# An antibody Fv against barstar, side chain by side chain

The target is barstar, the inhibitor of the ribonuclease barnase, here from Micrococcaceae: MRFVEARDVEAEIEAQCDEAQESGKLPLPVYPEPTKDDLMRAFARRLSFPSYFGRNLDAFADAMRDFTYAMTGPSTIILGEHEDMQGTDTMAAVEEILAETEDQASSVFPLEVVVVRAPRA

The starting antibody Fv is: VH: EVQLLESGGGLVQPGGSLRLSCAASGFTFSYQYMSWVRQAPGKGLEWVSTIIGGGGFTYYADSVQGRFTISRDNSKNTLYLQMNSLRAEDTAVYYCAKDLDPLYGRDFAYWGQGTLVTVSS VL: QSVLTQPPSASGTPGQRVTISCSGSSSNMERMYISWYQQLPGTAPKLLIYSNDERPSGVPDRFSGSKSGTSASLAISGLRSEDEADYYCQGDLVFDNPGVFGGGTKLTVL

Numbering runs sequentially along each chain and follows no antibody scheme. Binder residues carry the prefix VH or VL, and all others belong to barstar.

The site centres on barstar's helical residues R41 to L47 and the following loop, S48 to Y52. Around them lie a helix spanning E10 to Q21, a strand spanning L26 to V30, and the nonpolar F67, A70 and M71. All structures and effects on binding here are computed from a model of the interface, and none is measured. Each variant is compared with the incumbent, the best design so far.

## The light-chain loops

VL R31, in CDR-L1, rests against S48 and P50. Is binding lost with VL R31T?

Yes, predicted binding falls sharply. The variant cannot be placed reliably on barstar, so its contacts are unknown. A short, branched threonine probably cannot reach across the loop as arginine does.

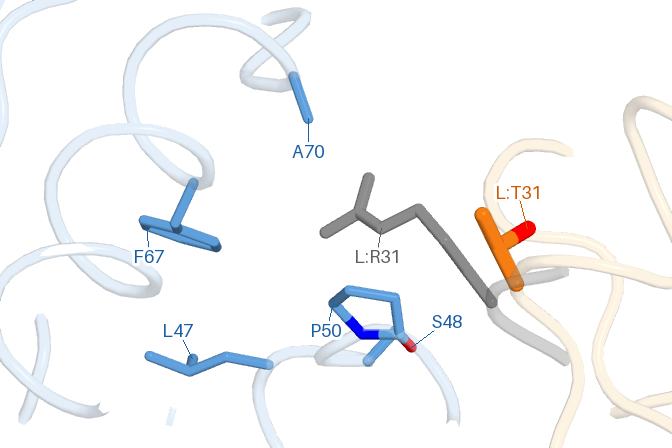
VL R31T is laid onto the incumbent's pose, with the old side chain gray, the new one orange, and barstar residues including L47, S48 and P50 blue. Dashes in these pictures mark polar contacts in a single prediction; the description keeps to bonds found in a majority of the models.

VL F95, in CDR-L3, nestles among L26, F67, A70 and M71. With VL F95T, would the binder hold barstar more firmly?

No, the modelled hold is far weaker, and no dependable arrangement of the complex emerges. The likely reason is that threonine, small and partly polar, leaves bare a hydrophobic patch that the ring covers.

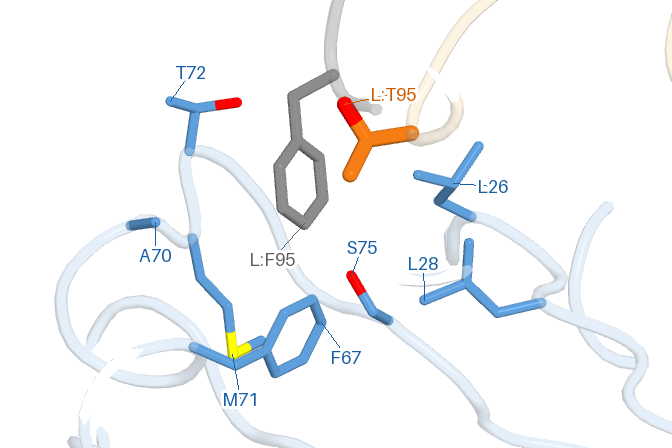
VL F95T is laid onto the incumbent's pose beside L26, F67, A70 and M71.

VL R31Y puts a ring in place of the arginine lying against S48 and P50. True or false: this variant no longer binds as well as the incumbent.

False; it is predicted to bind about as well. Tyrosine keeps the contact with P50, though not with S48. Taken with the threonine result, this suggests that reach and surface matter more here than positive charge. Ties are not carried forward, so the starting design remains the incumbent.

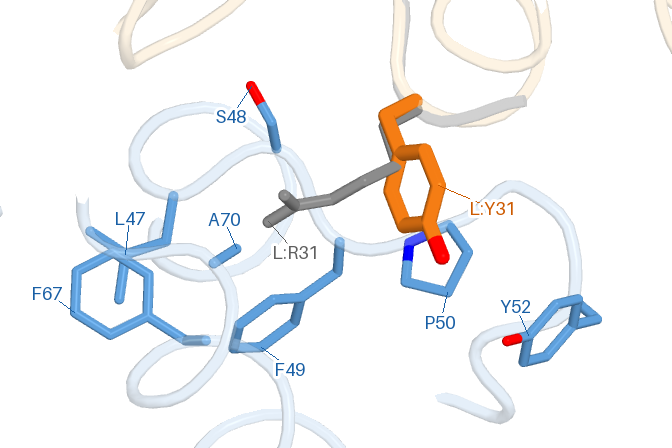
VL R31Y is shown with S48, F49, P50 and Y52.

VL V94 fits against L47 and S48, and its backbone hydrogen-bonds to S48. Does binding suffer with VL V94H?

Yes, computed binding declines. Histidine only grazes S48, and VL Y33 loses its contact with S48 and its hydrogen bond to the F49 backbone, although VL F95 picks up L47. The larger, more polar side chain seems to disturb a close fit.

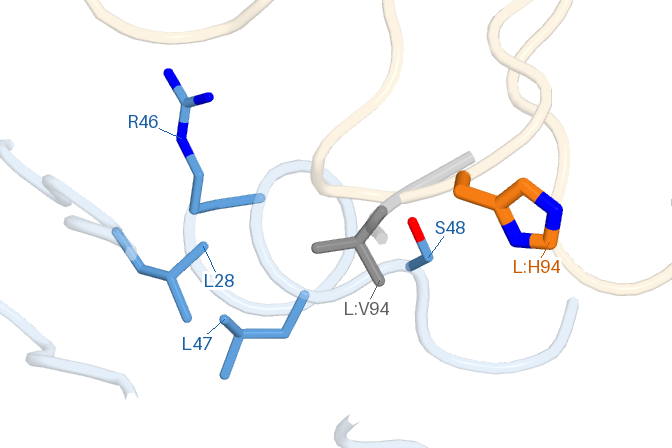
VL V94H appears beside L28, R46, L47 and S48.

## Around barstar's R45 and R46

VH L103, in CDR-H3, leans on barstar's P29 and Y31. Would VH L103I give a firmer grip?

No, the predicted grip is much as before. Isoleucine meets V30 and Y31, and its backbone hydrogen-bonds to R46, while elsewhere VH Y31 gains a hydrogen bond to D8. The two isomers presumably offer the strand similar amounts of nonpolar surface.

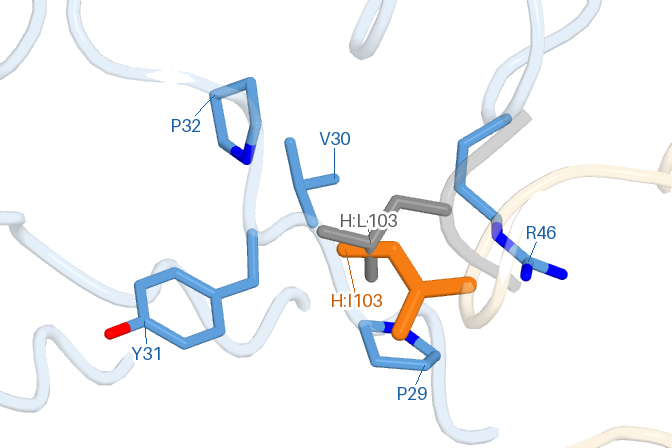
VH L103I is shown with barstar's P29, V30, Y31 and R46.

VL Y33 lies over A44, R45 and S48 and hydrogen-bonds to the backbones of A44 and F49. True or false: VL Y33Q weakens binding.

False; modelled binding is about level. Of those contacts, glutamine retains only R45. The hydrogen bonds from VL S51 to R45 and from the VH P102 backbone to R46 also disappear, as does the contact of VH L103 with P29. Gains elsewhere may compensate: VH D101 forms a salt bridge with R45, VH Y104 meets R46, and VH Y31 meets E10.

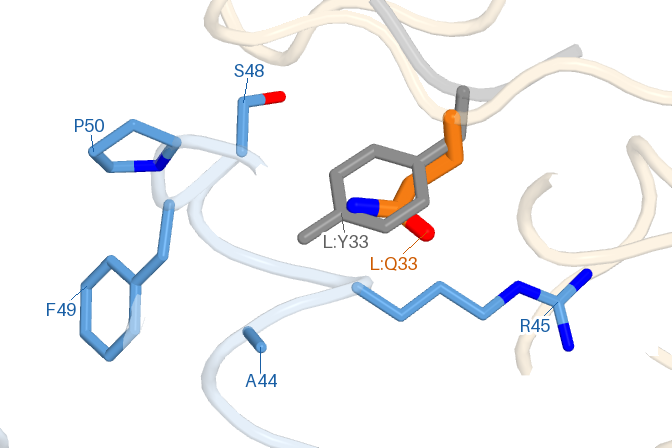
VL Y33Q appears with A44, R45, S48 and F49.

VH Y104 sits against A42, with its backbone hydrogen-bonded to R45. Is binding lost with VH Y104A?

No, it is predicted to be preserved. Alanine gives up A42, and its backbone bonds to R46 instead. This position may contribute mainly through its main chain, which would make the ring dispensable.

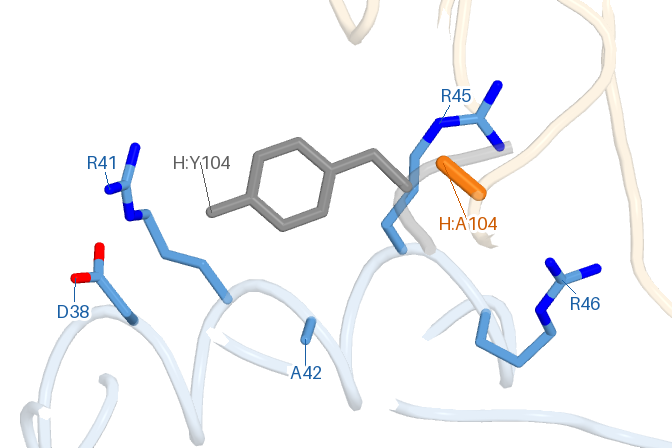
VH Y104A is shown near A42, R45 and R46.

## CDR-L3, CDR-H2 and CDR-L1

VL D96, in CDR-L3, has no lasting contact with barstar. Would the binder hold on more firmly with VL D96S?

Yes, more firmly in the prediction, and this variant becomes the incumbent. Serine makes no lasting contact either, so the contacts do not explain the gain. Shedding a negative charge near a target that is acidic overall is one possibility.

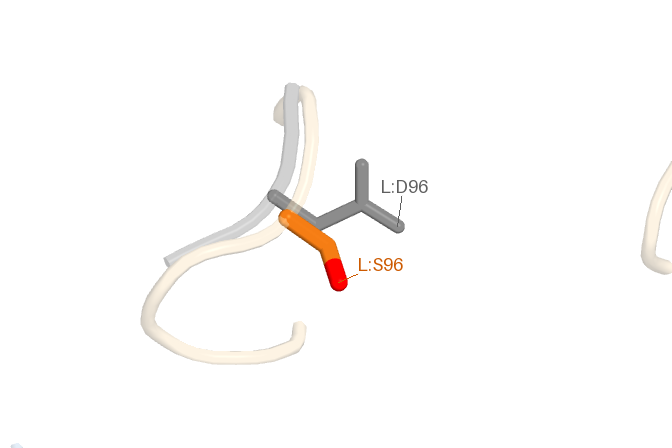
VL D96S is shown with no barstar residue near enough to draw.

In the new incumbent, VL D92 touches R45 and forms a salt bridge with it. True or false: adding VL D92N makes the binder bind less well.

False; computed binding hardly changes. The neutral asparagine loses the bridge and merely brushes S48, while VH Y104 gains contact with R46. Perhaps VH D107, another acidic partner of R45, makes the bridge expendable.

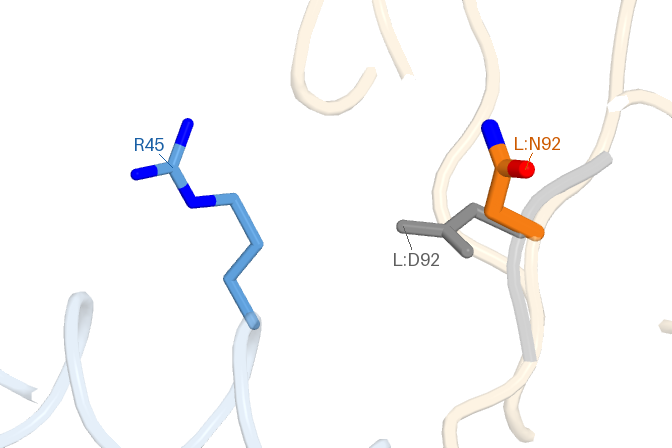
VL D92N appears beside R45.

VH G56, in CDR-H2, hydrogen-bonds to Q21 through its backbone. Does VH G56S cost any binding?

No, predicted binding holds about steady. Serine keeps that bond and adds one to D18. An exposed hydrogen bond often just replaces one with water, which may be why this brings no clear benefit.

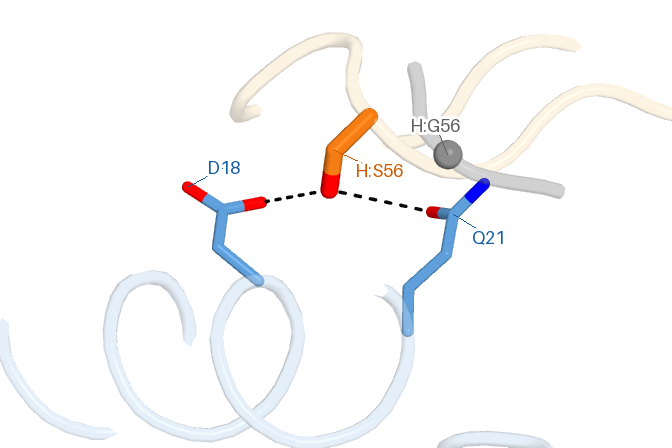
VH G56S is shown with D18 and Q21.

VL Y33 now covers A44, R45 and S48 and hydrogen-bonds to the A44 backbone. Would VL Y33W tighten the hold?

No, the expected hold is about the same. Tryptophan keeps the bond and lies against R41, A44 and R45. Tyrosine, glutamine and tryptophan all reach R45, which may be much of what this position requires.

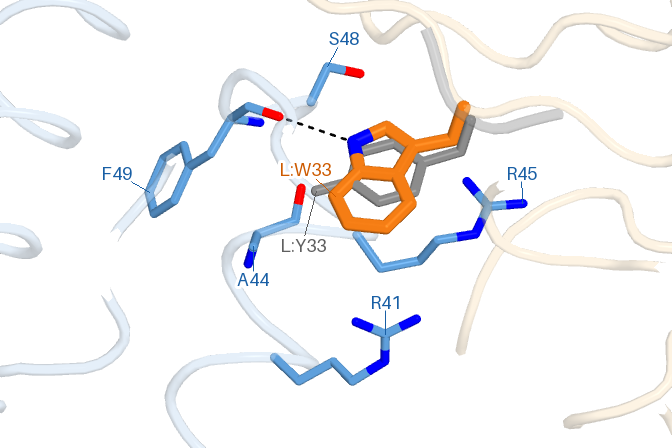
VL Y33W appears with R41, A44, R45 and S48.

VL V94 still sits against L47 and S48, with its backbone bonded to S48. True or false: with VL V94Q, the binder falls short of the incumbent.

True, it is predicted to bind less well. Glutamine scarcely reaches S48, the salt bridge from VL D92 to R45 breaks, and VH L103 leaves barstar's Y31. New contacts of VL F95 with L47 and S48, and of VH Y104 with R46, do not make up the difference. Histidine and glutamine both forfeit the backbone bond, suggesting that compact valine lets this loop seat closely.

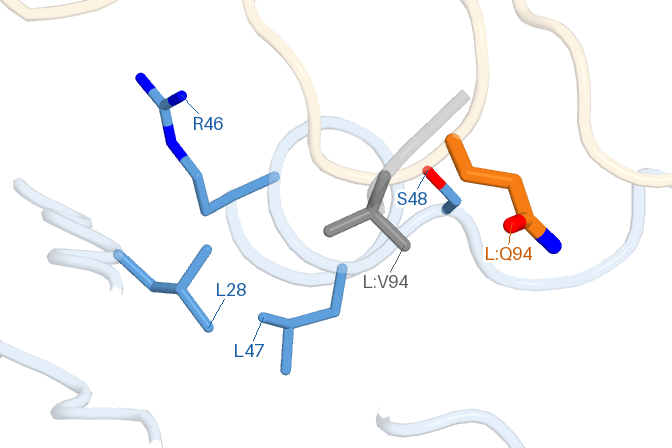
VL V94Q is shown beside L28, R46, L47 and S48.

## The heavy-chain loops

In the incumbent, VH L103 contacts barstar's P29 and Y31, and its backbone hydrogen-bonds to R46. Is binding lost with VH L103F?

No, predicted binding improves, and the substitution joins VL D96S in the incumbent. Phenylalanine keeps those contacts and also reaches I13, while VL E30 gains a hydrogen bond to barstar's S51. The ring probably spans the nonpolar surface between strand and helix better than either leucine or isoleucine.

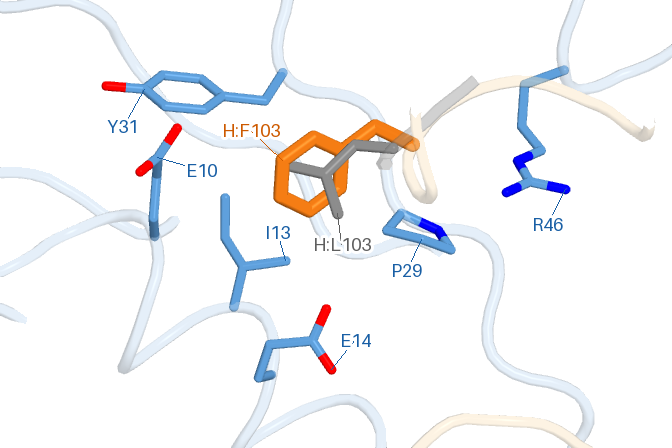
VH L103F appears among barstar's I13, P29, Y31 and R46.

VH D101, also in CDR-H3, makes no consistent contact with the target. Would VH D101R give a firmer hold?

Yes, the modelled hold is firmer, and this substitution is carried forward too. Arginine forms a salt bridge with D38, although it comes close to the positive R41. The VH P102 backbone loses its hydrogen bond to R46, and VH Y104 loses one to the backbone of barstar's Y31. The new bridge, perhaps helped by removing an acid, appears to outweigh these costs.

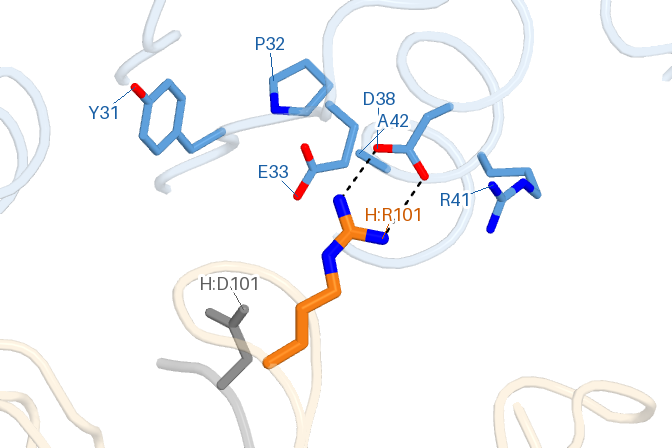
VH D101R is shown with E33, D38, R41 and A42.

VH I52, which rests on P27 in the starting design, now only skims E14, C17, D18 and Q21. True or false: VH I52L leaves the binder weaker than the incumbent.

False; it is computed to bind about as well, and the incumbent stays. Leucine has no persistent contact, while VH F103 gains one with E14. Such a glancing position probably has little to lose from an exchange of isomers.

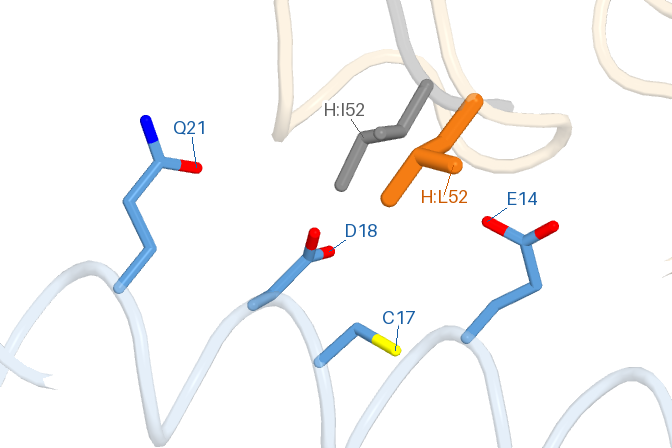
VH I52L appears near E14, C17, D18 and Q21.

## The whole interface

The best design carries VL D96S, VH L103F and VH D101R. Its interface is modelled with confidence, and it is predicted to bind far better than the starting design.

Its sequence is: VH: EVQLLESGGGLVQPGGSLRLSCAASGFTFSYQYMSWVRQAPGKGLEWVSTIIGGGGFTYYADSVQGRFTISRDNSKNTLYLQMNSLRAEDTAVYYCAKDLRPFYGRDFAYWGQGTLVTVSS VL: QSVLTQPPSASGTPGQRVTISCSGSSSNMERMYISWYQQLPGTAPKLLIYSNDERPSGVPDRFSGSKSGTSASLAISGLRSEDEADYYCQGDLVFSNPGVFGGGTKLTVL

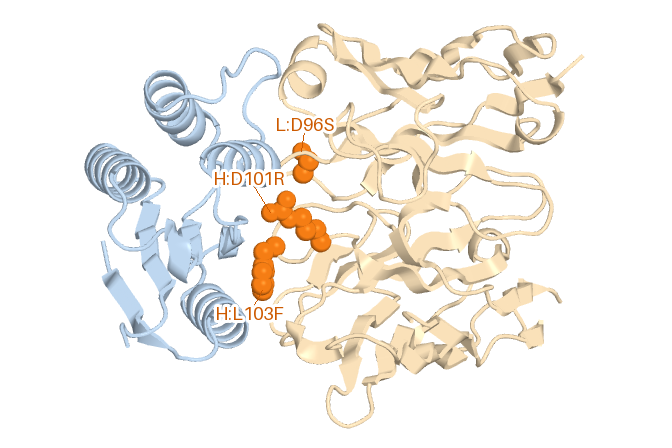
The final complex shows barstar in pale blue and the binder in pale orange, with the side chains of VL D96S, VH L103F and VH D101R as orange spheres.

The predictions favor well-fitted packing at several places on barstar. They call for an aromatic ring at VL 95 against L26, F67, A70 and M71, and another at VH 103 against I13, P29 and Y31. A compact nonpolar residue suits VL 94 beside L47 and S48, and VL 31 needs a side chain large enough to lie on P50, whether arginine or tyrosine.

They also favor arginine at VH 101, within reach of D38, and serine over aspartate at VL 96, for reasons the contacts leave open. R45 is ringed by polar and aromatic partners, but VL Y33, VL D92 and VH Y104 each tolerate the single substitutions tried, as do VH I52 and VH G56 in CDR-H2. The changes to avoid, on these predictions, are shrinking VL 31 or VL 95 to threonine and placing a larger polar side chain at VL 94.